# Side-chain swaps in a nanobody against plasmid maintenance system killer protein

The target is a bacterial plasmid maintenance system killer protein.

Target sequence: MIRSFEDDDTEKVWDRKFVKGIGPELSKSAYKKLLLIDAATDINDLRIPPGNRLEKLVGDREGQHSIRINDQYRVCFIWKDGGADDVEICDYH

Starting nanobody, numbered sequentially along the chain: EVQLVESGGGLVQAGESLRLSCAASGSDSGIVAAGWYRQPPGKQREGVAAIEDDGNIDYAESVKGRFAISKANAKNTVYLQMNSLRPEDTAVYYCKVYMAVRFYWGQGTQVTVSS

Backbone model:
Amino acid sequence: MIRSFEDDDTEKVWDRKFVKGIGPELSKSAYKKLLLIDAATDINDLRIPPGNRLEKLVGDREGQHSIRINDQYRVCFIWKDGGADDVEICDYH
Amino acid sequence: EVQLVESGGGLVQAGESLRLSCAASGSDSGIVAAGWYRQPPGKQREGVAAIEDDGNIDYAESVKGRFAISKANAKNTVYLQMNSLRPEDTAVYYCKVYMAVRFYWGQGTQVTVSS
């Protein structure tokens, strides 16, 4: 379950609103990944689909997880208490 | 409402094979992605294998080369072929599917591998 967003752009994608700099294809793909995160009740749910490439992040993002949108973008979030906080579409070249 | 029925478990000798099945019913939607998990006696549930419509497959390191996951979309069924079974593969095996924008768990099927 998604409880909060890190930025307005990610929240607008969740609301299916236009975001400058996020084209229709990225918006649609990101939305599908947000639906997965919202449906999950345990972090290990997100190992399915395997294309998520679920990771626990390190360094500046320690304490976060990510799942893959495409070769350039991931969704990053903090997982705790059966939900996702600070959900953010992140550029991962 | 979606229901998952797991079958194919049982008692086998080390080195033998089993094929687990997980059939989904109760929805017009297909299985988008699925996986198998297992819970060995006295241990936490762990991931075994996962598959999705894009053809991506992932396996736990301990089962690579021995287990094969597949799905039959026409039957809304996911399979786990388990070859070269070892006593440490003894566990309750659970399927999990993503379909109709939700995750669903199977009831579990026991696999016991004796020496």

All structures here, and all verdicts on whether a swap helps or hurts binding, are computed rather than measured.

## The CDR2 and CDR3 contacts

The first mutant is E52R+K96G. The binder's Glu52 lies against the target's Pro49 and Pro50 and hydrogen-bonds to the Gly51 backbone, while its Lys96 touches Ile48 and forms a salt bridge with Asp45. After these swaps, the binder is predicted to hold on far more loosely than the parent sequence, the best design so far. No reliable pose emerges. Reversing one charge and deleting another could each hurt, so neither takes the blame alone.

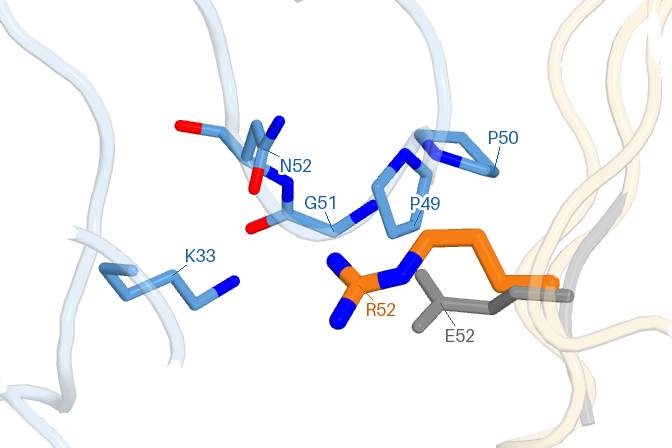
E52R overlaid on the parent's pose near Pro49, Pro50 and Gly51, with the old side chain gray, the new one orange and target residues blue. In every panel, a dashed line is a polar contact in that particular model; the text goes by what most predictions agree on, which may be fewer bonds.

Y98N replaces a CDR3 ring that rests on Leu36 in a target helix. Should it be adopted, the target is expected to be held much more weakly. The binder cannot be placed with confidence, probably because a small polar amide covers leucine poorly.

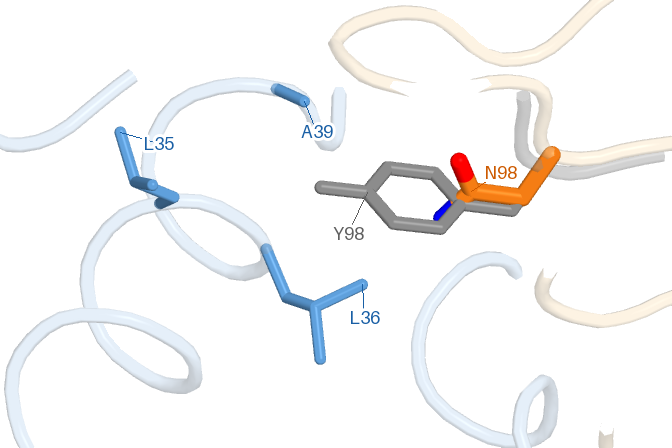
Y98N overlaid on the parent's pose, beside the target's Leu35, Leu36 and Ala39.

F103Y adds a hydroxyl to the CDR3 ring touching the target's Leu36, Ala39, Ala40, Asp45 and Ile48. Following this swap, the modelled complex is more stable, and the mutant becomes the parent sequence. Tyr103 loses Leu36 but keeps the rest and hydrogen-bonds to the backbone of Asp45 and Ile48. This mostly greasy site apparently rewards a ring that can also reach backbone polar groups.

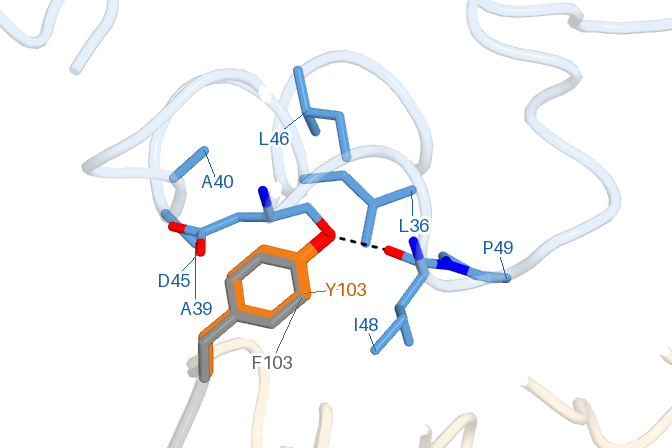
F103Y among the target's Leu36, Ala39, Ala40, Asp45 and Ile48.

## Facing the target's Pro50, Ile48 and Leu36

A50V enlarges a CDR2 alanine that sits against the target's Pro50. After A50V, the predicted grip is much looser than the parent's. There is no trustworthy pose to inspect, but a branched side chain may be too bulky so close to the proline ring.

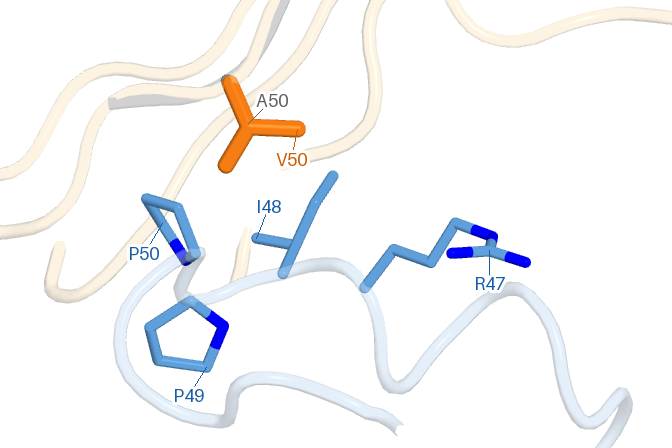
A50V overlaid on the parent's pose, by the target's Pro49 and Pro50.

G35V puts a side chain on a CDR1 glycine that only grazes the target's Ile48. Should valine go in, the target is predicted to be held far more weakly. The complex has no dependable arrangement, which suggests that the glycine leaves room needed for a close approach.

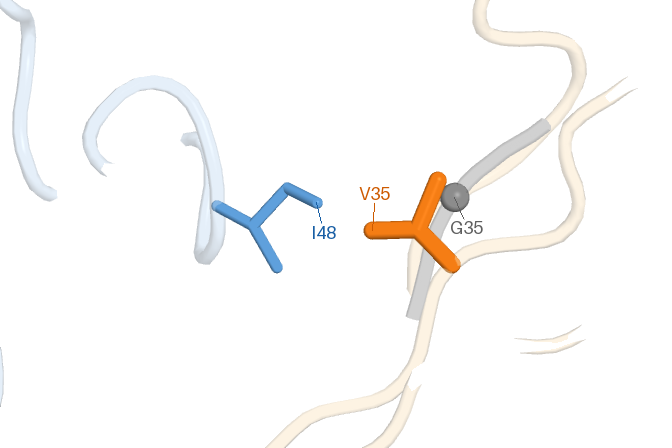
G35V next to the target's Ile48.

In I51T+Y98F, the binder's Ile51 has only a glancing contact with the target's Pro50, and its Tyr98 leans on Leu36. Following both swaps, the computed complex is less stable. Thr51 and Phe98 make the same contacts as their predecessors, so the contacts don't explain the drop.

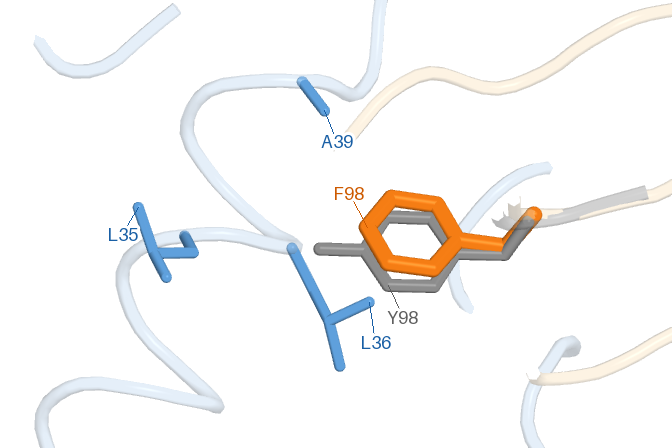
Y98F beside the target's Leu35, Leu36 and Ala39.

## Along the target's helices and Ile48

Y103W enlarges the binder ring that touches the target's Ala39, Ala40, Asp45 and Ile48 and bonds to the backbone of the last two. After this swap, the binder is expected to hold on far more loosely than the parent. No convincing pose is found. The larger indole may need an adjustment in fit that this particular sequence doesn't allow.

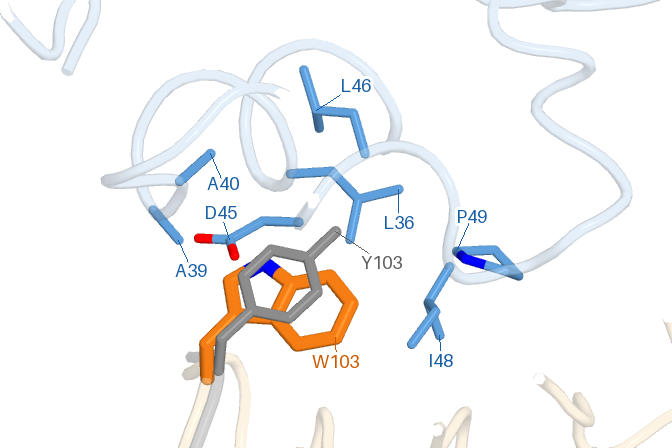
Y103W among the target's Ala39, Ala40, Asp45 and Ile48.

G35M returns to the binder glycine that skims the target's Ile48. Should methionine be adopted, the predicted hold is much weaker. Its placement is uncertain, as with valine. Even a flexible, unbranched chain does badly, pointing to a lack of space.

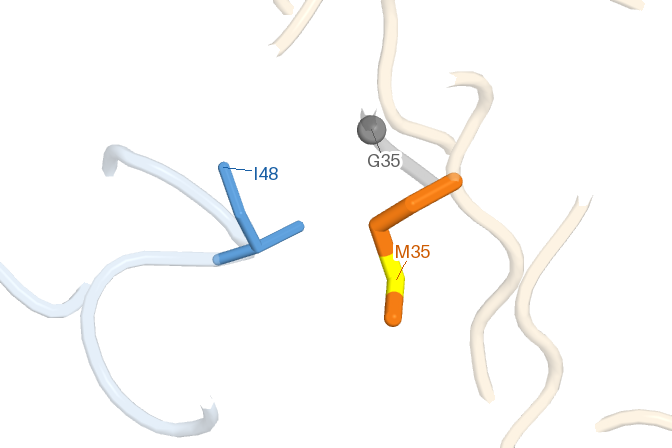
G35M next to the target's Ile48.

A50V+Y98P changes the binder's contacts with the target's Pro50 and Leu36, respectively. Following the pair, the modelled complex is far less stable, with no well-defined pose. Proline removes the aromatic ring and constrains the backbone, but A50V already fares this badly alone, so we learn little about Pro98.

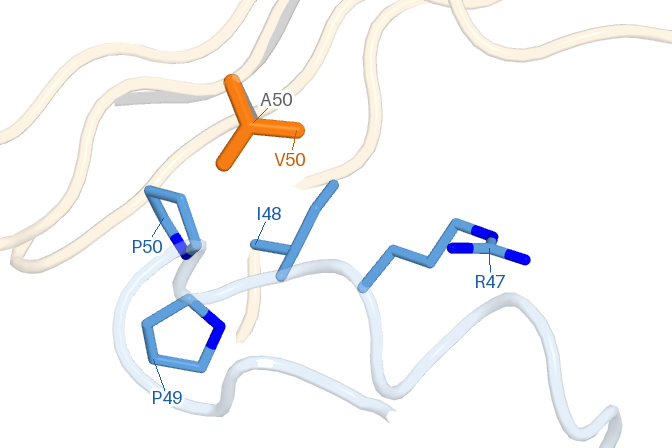
A50V overlaid on the parent's pose, with the target's Ile48, Pro49 and Pro50.

Y98M trades the ring on the target's Leu36 for a flexible hydrophobic chain. After Y98M, the binder's computed hold is far looser than the parent's. It settles into no reliable position. Taken with asparagine, this suggests that the site wants a flat ring and that greasiness is not enough.

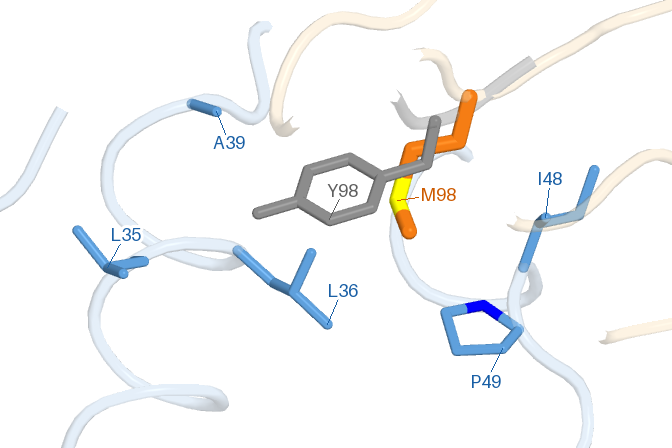
Y98M near the target's Leu35, Leu36 and Ala39.

## The target's proline loop and its neighbors

A33R+E52I alters the binder's Ala33, which touches the target's Pro49, and Glu52, which meets both prolines and the Gly51 backbone. Should both be adopted, the target is expected to be held much more weakly. The binding mode is unresolved. Arginine may crowd Pro49, and isoleucine's side chain cannot hydrogen-bond, but their effects can't be separated.

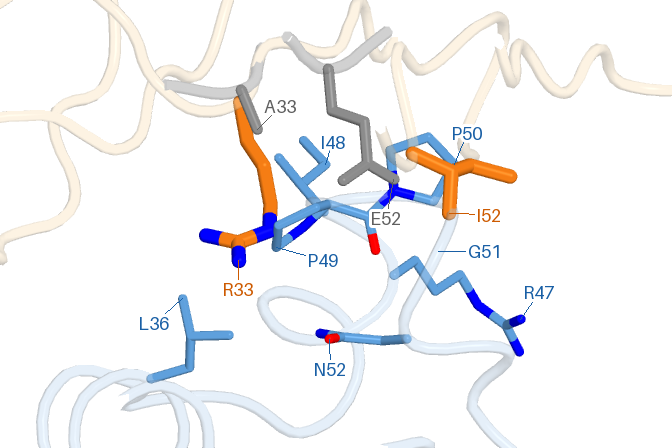
A33R and E52I overlaid on the parent's pose, around the target's Pro49, Pro50 and Gly51.

N56Q lengthens a CDR2 amide that just brushes the target's Pro50 and Gly51. Following N56Q, the predicted complex is less stable. Gln56 sits more fully against Pro50 but no longer touches Gly51, and the binder's Tyr103 picks up Leu36. These contacts offer no clear cause, and they show that added packing need not improve a design.

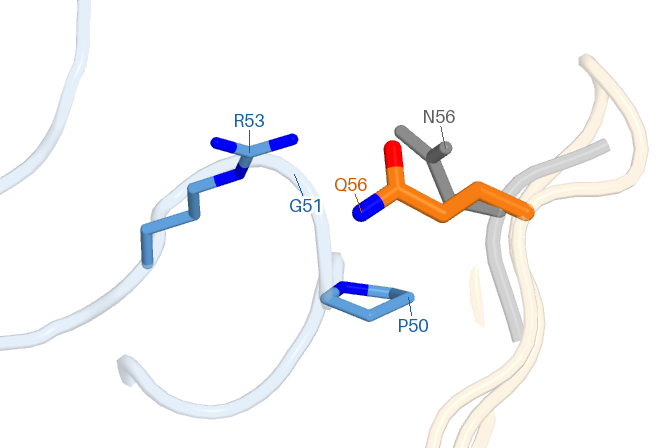
N56Q by the target's Pro50, Gly51 and Arg53.

Y103V removes the ring that spans the target's Ala39, Ala40, Asp45 and Ile48. After this swap, the binder is predicted to hold on much more loosely than the parent. No credible pose remains. Valine is presumably too short to fill the site, and its side chain has no hydrogen-bond donor.

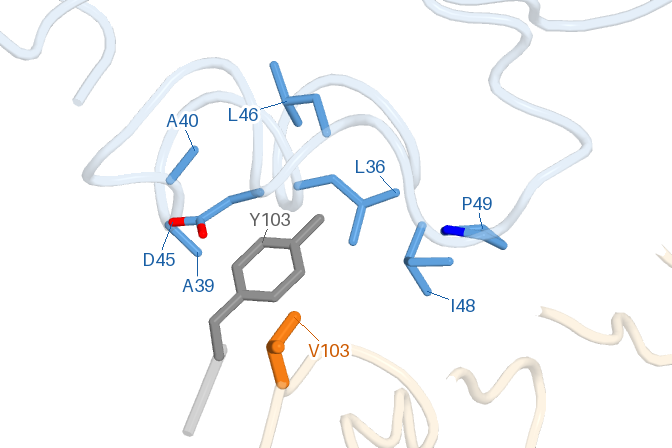
Y103V among the target's Ala39, Ala40, Asp45 and Ile48.

N56I+Y98F changes the binder's light contact with the target's Pro50 and Gly51, along with its ring on Leu36. Should these swaps be adopted, the modelled hold is weaker. Ile56 presses against both loop residues and Phe98 retains Leu36, so no lost contact accounts for it. Both mutants carrying Y98F fall behind, hinting that the hydroxyl matters, but that swap is never tested alone.

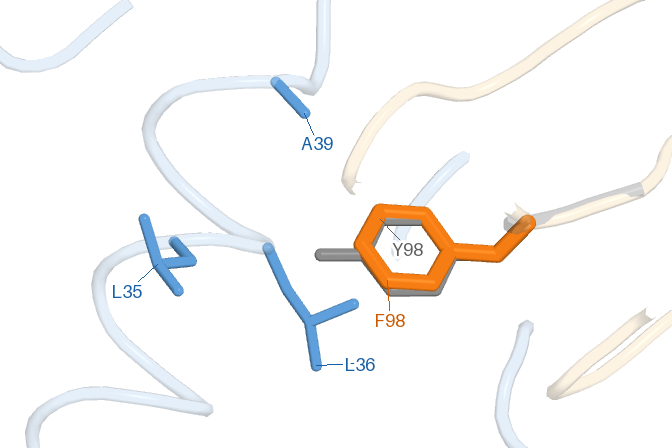
Y98F against the target's Leu36, with Leu35 and Ala39 nearby.

## The target's backbone and the surface around Ile48

E52D+Y103W shortens the binder's acid at the target's Pro49, Pro50 and Gly51, and enlarges its ring at Ala39, Ala40, Asp45 and Ile48. Following both swaps, the computed complex is far more stable, and this mutant becomes the parent sequence.

Asp52 keeps the glutamate's contacts, including the Gly51 hydrogen bond. Trp103 retains the backbone bonds to Asp45 and Ile48 and extends its packing to Leu36 and Leu46. The binder's Asn56 now lies snugly on Pro50 and Gly51, while its framework Tyr37 loses a hydrogen bond to the target's Asn44 backbone.

Since Y103W alone does so poorly, tryptophan's benefit appears to depend on Asp52. Perhaps the shorter acid lets the binder seat itself so that the indole fits. E52D is never tested alone, so the credit goes to the pair.

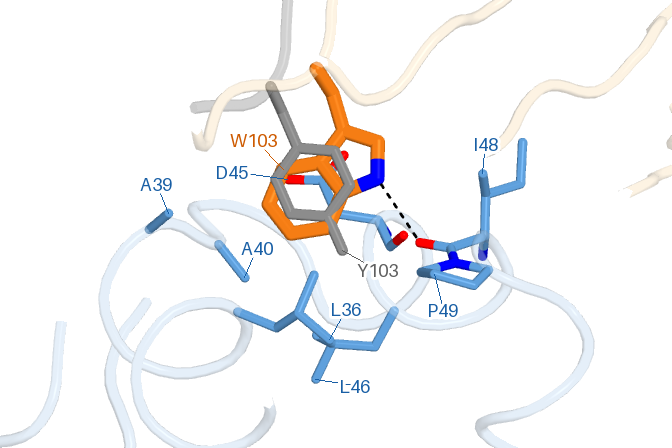
Y103W among the target's Leu36, Ala39, Ala40, Asp45, Leu46 and Ile48.

D52Y puts a ring in place of the binder acid that touches the target's two prolines and bonds to Gly51. After D52Y, the expected grip is far looser than the new parent's. The pose becomes unreliable. Although aromatic rings often stack well on proline, this spot seems to need a compact hydrogen-bond acceptor.

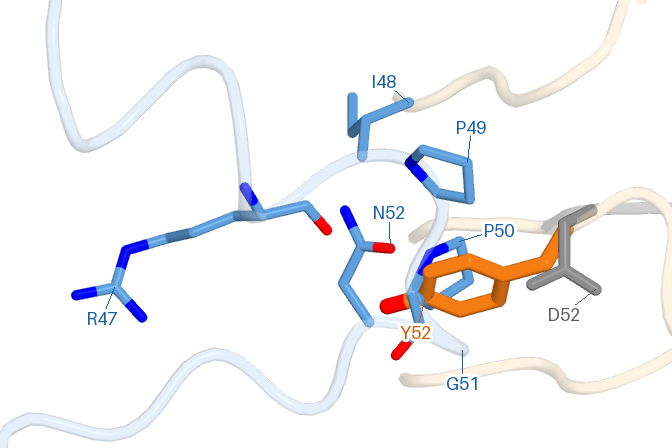
D52Y overlaid on the parent's pose, at the target's Pro49, Pro50 and Gly51.

G35W installs the largest side chain where the binder's glycine lightly meets the target's Ile48. Should it be adopted, the target is predicted to be held far more weakly. The binder finds no clear placement, consistent with the crowding inferred for valine and methionine.

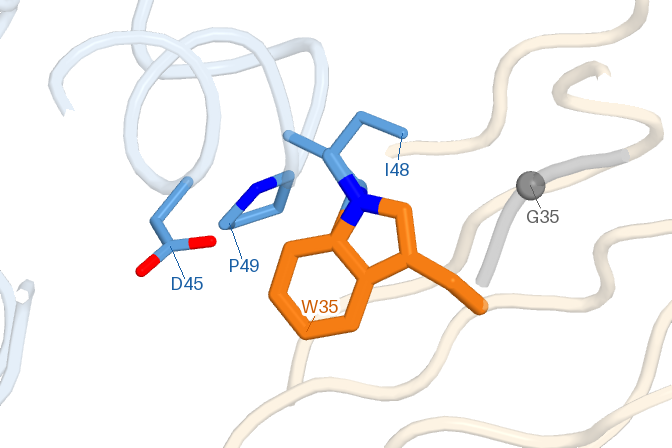
G35W near the target's Asp45, Ile48 and Pro49.

## What this target wants

The best design carries E52D+F103W relative to the start. It is predicted to bind far better, with a confidently modelled interface.

Final sequence: EVQLVESGGGLVQAGESLRLSCAASGSDSGIVAAGWYRQPPGKQREGVAAIDDDGNIDYAESVKGRFAISKANAKNTVYLQMNSLRPEDTAVYYCKVYMAVRWYWGQGTQVTVSS

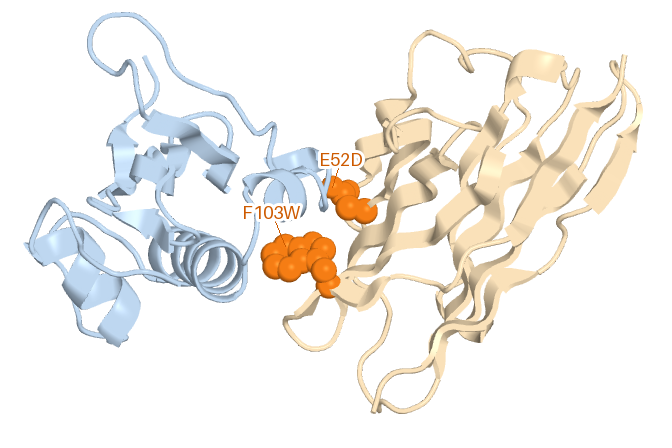
The final complex, with the target pale blue, the binder pale orange and side chains that differ from the start as orange spheres.

The predictions favor an aromatic hydrogen-bond donor at binder position 103, filling the site lined by the target's Leu36, Ala39, Ala40, Asp45, Leu46 and Ile48 and bonding to its backbone. Tyrosine beats phenylalanine when position 52 is glutamate, and tryptophan does best, but only alongside Asp52. That short acid lies on the target's Pro49 and Pro50 and bonds to the Gly51 backbone.

Around these anchors, the predictions favor keeping the binder's Tyr98 on Leu36, Asn56 at Pro50 and Gly51, and the small Gly35 and Ala50 facing Ile48 and Pro50. The final model also has the binder's Ala33 on Pro49, Tyr37 on Ile48, and salt bridges from Lys96 to the target's Asp45 and from Asp58 to its Arg53, though no mutant isolates their contributions.

The computed results argue against added bulk at binder positions 35 and 50, against losing the ring at 98 or 103, and against replacing the acid at 52 with a large or greasy side chain.